# An antibody Fv against a Klebsiella Rpn family protein

The starting design was an antibody Fv set against a largely hydrophobic patch of strands on an Rpn family recombination-promoting nuclease/putative transposase from the Klebsiella/Raoultella group. Nothing was measured in the laboratory: every structure and outcome here is a computed prediction.

Target sequence: DDELRASHSDILYSLQTQAGEGYIYLLIEHQSSADRHMAFRLMRYAIAAMQRHLDKGHTQLPLVIPLLFYHGRVSPWPYPMCWLAGFADPDIARRIYGEDFPLINITSTP

Starting design: VH: EVQLQESGPSLVKPSQTLSLTCSVTGDSITFDFRSWIRKFPGNKLEYMGYILLGIVTNYHPSLKSRISITRDTSKNQHYLQLSSVTTEDTATYYCANPLVPYWGEGTLVTVSA VL: DIVLTQSPATLSVTPGDSVSLSCRASQSVIIFFHWYQQKSHESPRLLIKYATTLDSGIPSRFSGSGSGTDFTLSINSVETEDFGMYFCQQSSIETSTFGGGTKLEIK

HC and LC denote the heavy and light chains, each numbered sequentially. HC Leu52, Leu53 and Val56 in CDR-H2 covered target Leu15, Ile24 and Ile65, while HC Phe31 met target Leu67. CDR-L1 lay on target Ile11, Leu26, Ile28 and Phe69, CDR-L2 on Phe69 and His71, and CDR-L3 on Tyr13 and Ile24. Each design was compared with the working design, the best so far.

## Design 1: HC Y50E

HC Tyr50 in CDR-H2 grazed target Leu15 and Ile24. With glutamate there, predicted binding was weaker, and the mutation was dropped. No reliable pose emerged; a charge beside these hydrocarbon side chains was probably costly.

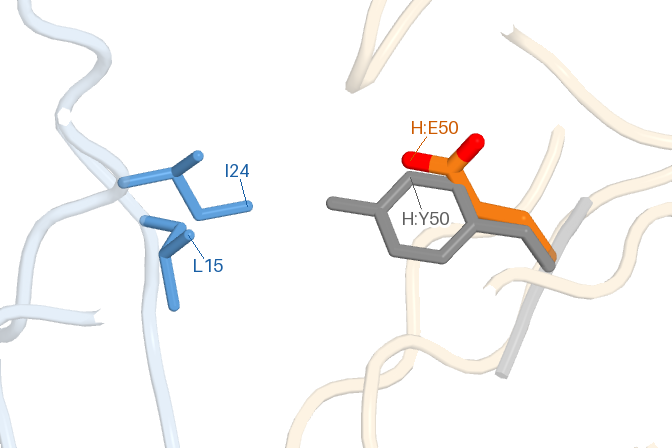
HC Y50E overlaid on the earlier pose near target Leu15 and Ile24, with the old side chain gray, the new orange and target residues blue. Throughout, dashed lines are the polar contacts of just the one model drawn; the description keeps to bonds found in a majority of the models.

## Design 2: HC L53D and T57L

HC Leu53 rested on target Ile65, and HC Thr57 brushed target Gln16. The double mutant came out far behind in the prediction and was discarded. Its placement was uncertain. Aspartate would be a poor partner for isoleucine, although either mutation could have been responsible.

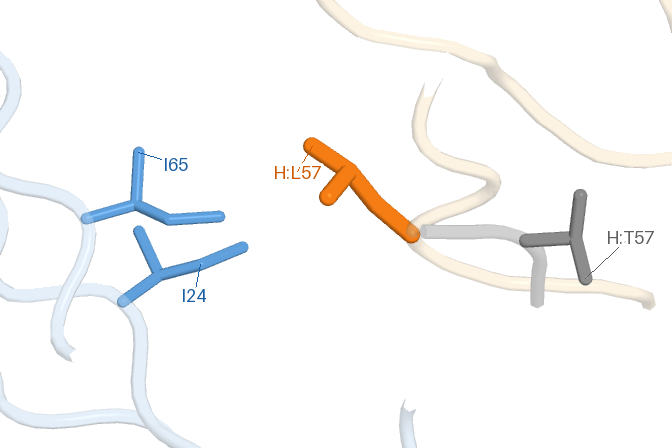
HC T57L overlaid on the earlier pose, with target Ile24 and Ile65.

## Design 3: HC L52N

HC Leu52 lay against target Ile24 and Ile65. Asparagine was expected to hurt binding greatly and was not kept. The complex could not be modelled confidently. Since the two side chains are similar in size, the likely problem was a polar amide facing isoleucines that offered it no hydrogen bonds.

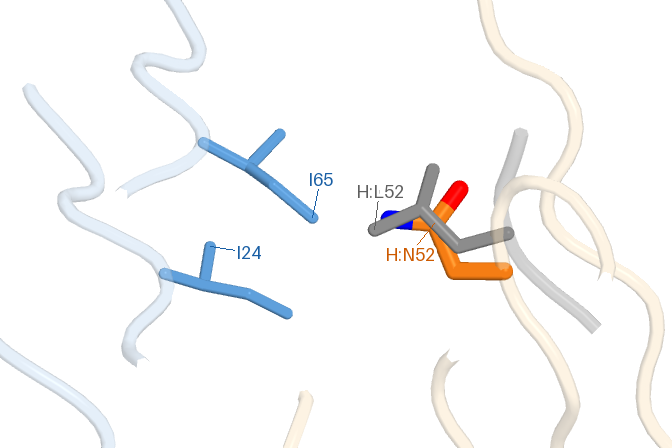
HC L52N with target Ile24 and Ile65.

## Design 4: HC L52F and LC S92D

HC Leu52 bridged target Ile24 and Ile65, while LC Ser92 in CDR-L3 touched target Tyr13. This pair was predicted to boost binding and entered the working design.

Both new residues kept those partners. In addition, HC Phe33 now reached target Leu67, and HC Ile55 reached target Gln18. The larger ring may have covered the isoleucines more fully, but its contribution could not be separated from the aspartate's.

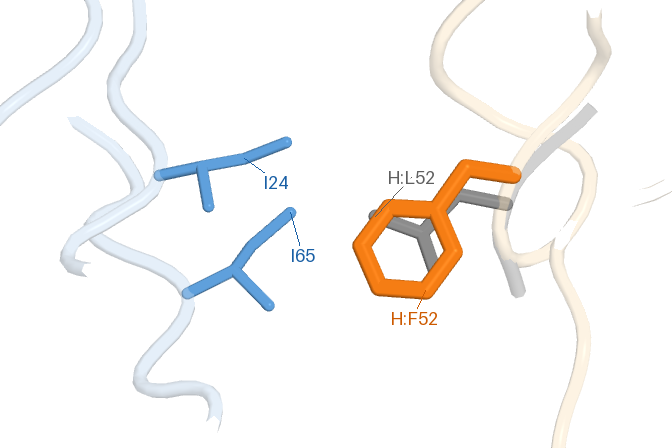
HC L52F with target Ile24 and Ile65.

## Design 5: HC I55N and LC F32V

HC Ile55 leaned on target Gln18 and shared a backbone hydrogen bond with it. LC Phe32 in CDR-L1 covered target Leu26 and Phe69. Changing both gave a much poorer predicted binder, which was set aside. It had no dependable pose, perhaps because both mutations removed hydrophobic surface.

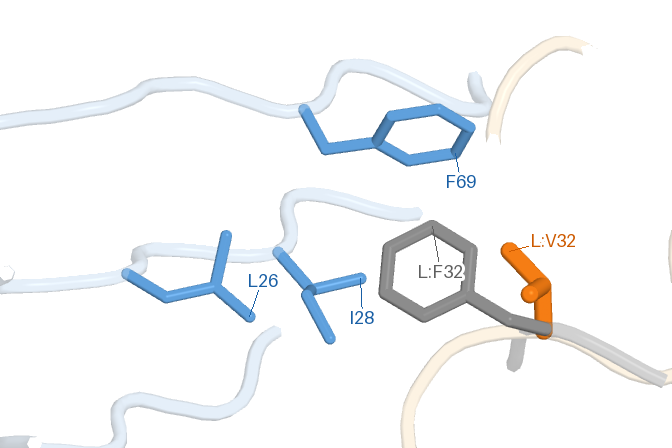
LC F32V overlaid on the earlier pose, with target Leu26, Ile28 and Phe69.

## Design 6: HC L99F and LC D92T

HC Leu99 in CDR-H3 only just reached target Phe69, and LC Asp92 sat against target Tyr13. Predicted binding was essentially unchanged, so the working design stayed.

HC Phe99 settled onto target Phe69, but LC Ile31 and Tyr50 lost that ring, and LC Thr92 only skimmed target Tyr13. Gains and losses may have cancelled.

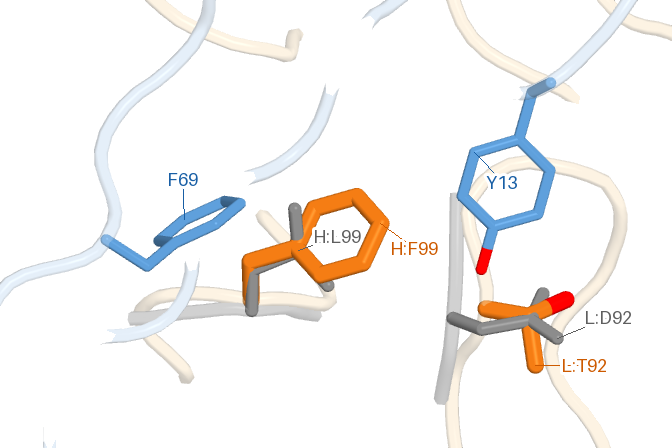
LC D92T and HC L99F with target Tyr13 and Phe69.

## Design 7: HC P98H and LC Y50L

HC Pro98 in CDR-H3 made no persistent target contact, whereas LC Tyr50 in CDR-L2 lay on target Phe69 and His71. The design came out ahead in the prediction, and both mutations were carried forward.

HC His98 also stayed clear of the target, and LC Leu50 kept both of the tyrosine's partners. Elsewhere, HC Val100 met target Phe69, and LC Asp92 gained a hydrogen bond to target Tyr13. Removing either the rigid proline or the bulky tyrosine may have let the loops settle closer.

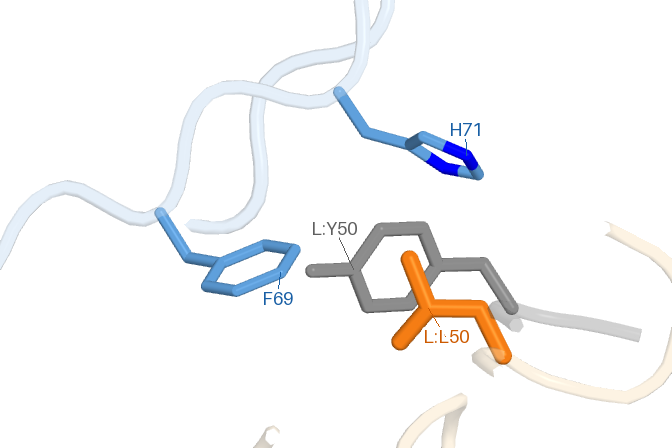
LC Y50L with target Phe69 and His71.

## Design 8: HC F52L and LC D92S

These mutations restored two starting residues. HC Phe52 spanned target Ile24 and Ile65, and LC Asp92 both lay against and hydrogen-bonded to target Tyr13. The reversal was predicted to diminish binding sharply and was rejected.

HC Leu52 reached only target Ile24, LC Ser92 had no lasting contact, and LC Ile31 lost target Ile28 and Phe69. The shorter side chains apparently loosened both chains' fit, though their individual shares remained unknown.

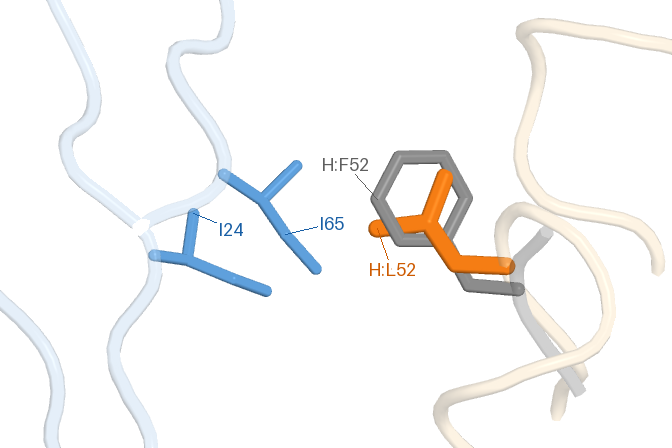
HC F52L with target Ile24 and Ile65.

## Design 9: LC I30F

LC Ile30 in CDR-L1 rested on target Ile11. Phenylalanine made a poorer predicted binder, so isoleucine stayed.

The ring touched target Ile11 and Ile28, while HC Phe33 gained target Ile24 and HC Leu99 gained target Phe69. However, LC Ile31 lost target Phe69. The extra bulk may have displaced this useful neighbour.

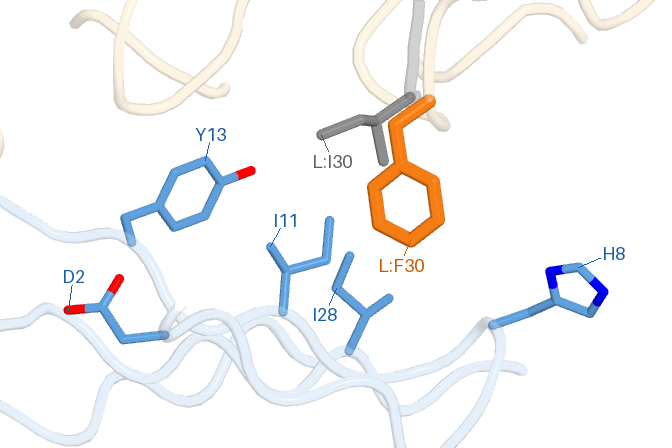
LC I30F with target Asp2, His8, Ile11, Tyr13 and Ile28.

## Design 10: HC I55W and LC F32R

HC Ile55 held target Gln18 through side-chain contact and a backbone hydrogen bond, and LC Phe32 lay over target Leu26 and Phe69. Predicted binding was far weaker, and neither mutation was retained. No convincing pose was found. Arginine would bring charge onto a hydrophobic surface, and tryptophan might crowd the backbone pairing; either could explain the loss.

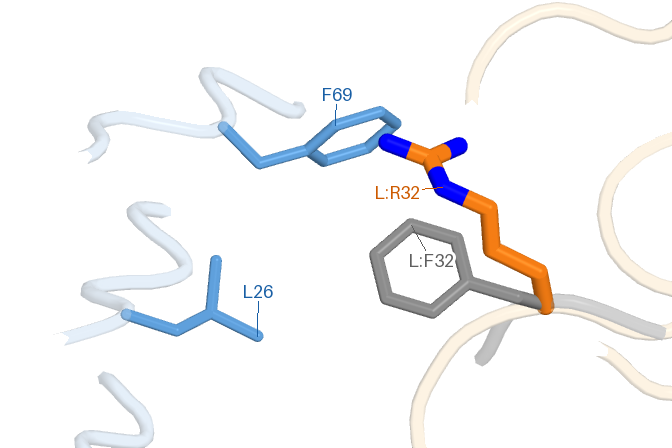
LC F32R overlaid on the earlier pose, with target Leu26 and Phe69.

## Design 11: HC F33L

HC Phe33 in CDR-H1 pressed against target Leu67. Leucine was expected to help binding and joined the working design. It made only a glancing contact with that residue, so the contacts did not explain the gain. A smaller side chain may have relieved crowding.

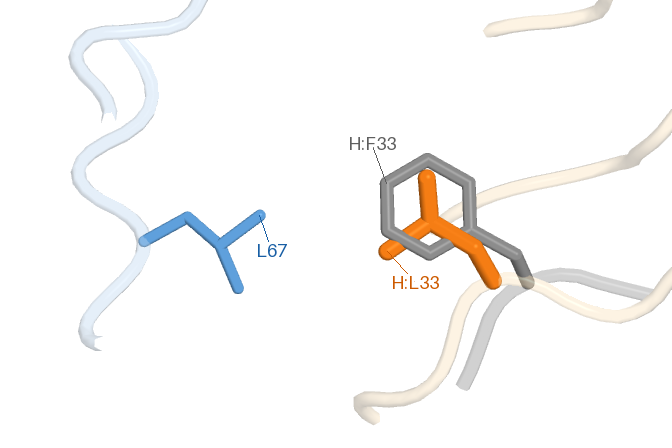
HC F33L with target Leu67.

## Design 12: HC V56F

HC Val56 sat against target Leu15 and Thr17. With phenylalanine, the design fell far behind in the prediction and was abandoned.

The ring kept those partners and added target Gly22, Tyr23, Ile24 and Ile65. Yet HC Ile55 lost target Gln18 altogether, including the backbone hydrogen bond. The ring probably wedged the loop away, costing more than its new contacts supplied.

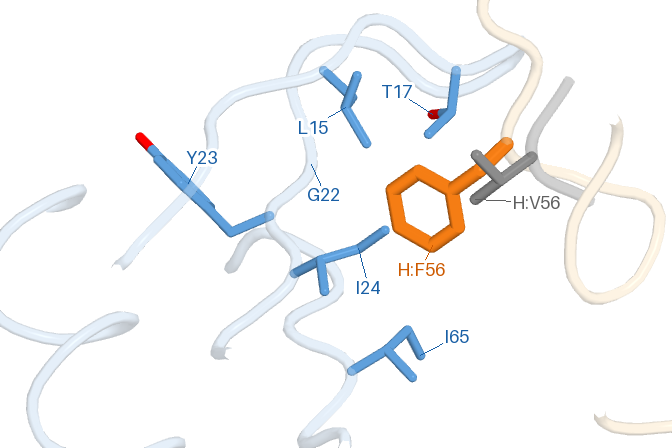
HC V56F with target Leu15, Thr17, Gly22, Tyr23, Ile24 and Ile65.

## Design 13: HC Y50F and LC I93M

HC Tyr50 lightly touched target Ile24, while LC Ile93 in CDR-L3 lay on target Tyr13 and Ile24. Together the mutations were expected to hurt binding, and they were left out.

HC Phe50 had no stable contact. LC Met93 kept both partners and extended to target Leu67, but HC Val56 lost target Thr17. The missing hydroxyl or the longer, more flexible methionine may have shifted the fit.

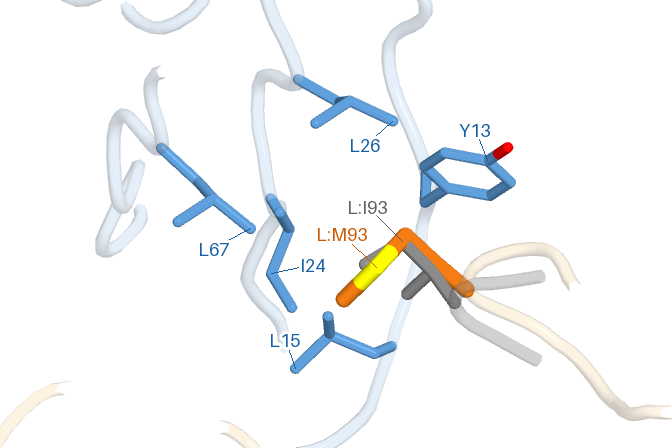
LC I93M with target Tyr13, Leu15, Ile24, Leu26 and Leu67.

## Design 14: HC F52Y and LC T53H

HC Phe52 covered target Ile24 and Ile65, and LC Thr53 in CDR-L2 grazed target His71. Predicted binding was weaker, leaving the working design unchanged.

HC Tyr52 kept both isoleucines, and LC His53 lay against target His71 with a new hydrogen bond, but HC Val56 again lost target Thr17. As with asparagine, a polar group at HC position 52 may have suited the site poorly, although the histidine could also have been responsible.

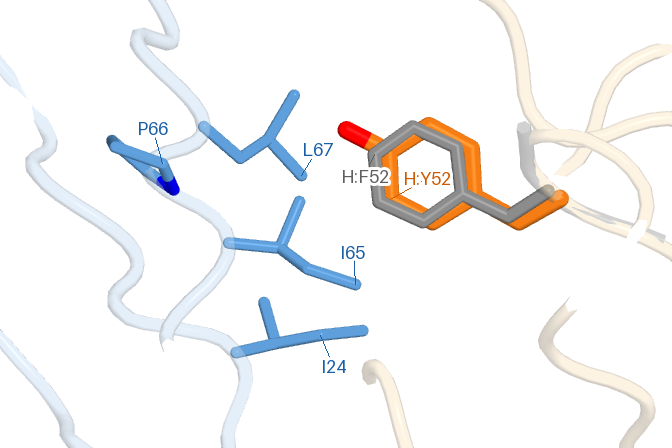
HC F52Y with target Ile24, Ile65, Pro66 and Leu67.

## Design 15: HC L53V and LC D92N

HC Leu53 contacted target Ile65, and LC Asp92 lay hydrogen-bonded against target Tyr13. These conservative mutations were predicted to diminish binding greatly and were not adopted.

Both new residues only brushed their partners, and the hydrogen bond disappeared. LC Ile31 lost target Ile28, although HC Leu99 gained target Phe69. Valine's shorter reach, the loss of the carboxylate, or both probably loosened the interface.

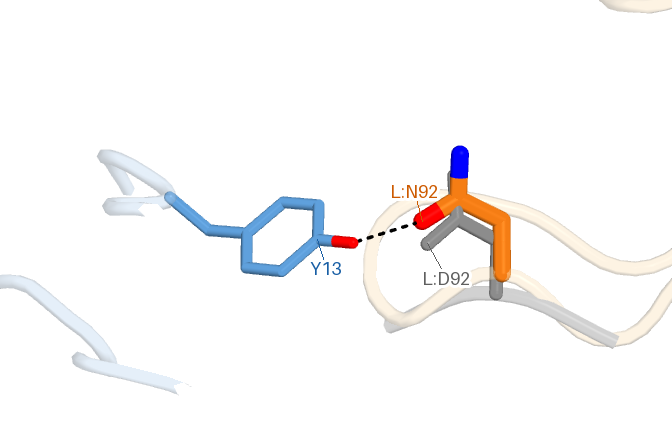
LC D92N with target Tyr13.

## The final design

Design 11 was the best overall, combining HC F33L, L52F and P98H with LC Y50L and S92D. Its predicted binding was far stronger than the starting design's, and its modelled interface was moderately confident.

Final design: VH: EVQLQESGPSLVKPSQTLSLTCSVTGDSITFDLRSWIRKFPGNKLEYMGYIFLGIVTNYHPSLKSRISITRDTSKNQHYLQLSSVTTEDTATYYCANHLVPYWGEGTLVTVSA VL: DIVLTQSPATLSVTPGDSVSLSCRASQSVIIFFHWYQQKSHESPRLLIKLATTLDSGIPSRFSGSGSGTDFTLSINSVETEDFGMYFCQQSDIETSTFGGGTKLEIK

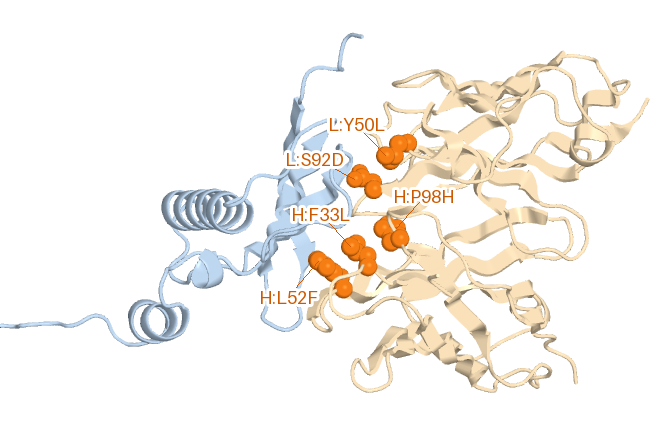
The final complex, with the target pale blue, the binder pale orange and side chains differing from the start as orange spheres.

## What the predictions favored

The predictions favored hydrophobic side chains sized to fit the target's strands. HC Phe52 and Leu53 covered the Ile24 and Ile65 patch, with a small HC Val56 at target Leu15 and Thr17. LC Ile30 met target Ile11, while LC Ile31, Phe32 and Leu50, with HC Val100, covered the surface formed by target Leu26, Ile28, Phe69 and His71. Near target Leu67, HC position 33 did better with leucine than phenylalanine.

Hydrogen bonds accompanied this packing: HC Ile55 paired through its backbone with target Gln18, and LC Asp92 bonded to target Tyr13, with LC Ile93 and Glu94 alongside. Several of these preferences rested on paired mutations and remained tentative.

The predictions argued against charge at HC position 50, polar groups facing the target's isoleucines, and phenylalanine at HC position 56 or LC position 30. Added contacts tended not to pay when they displaced established ones.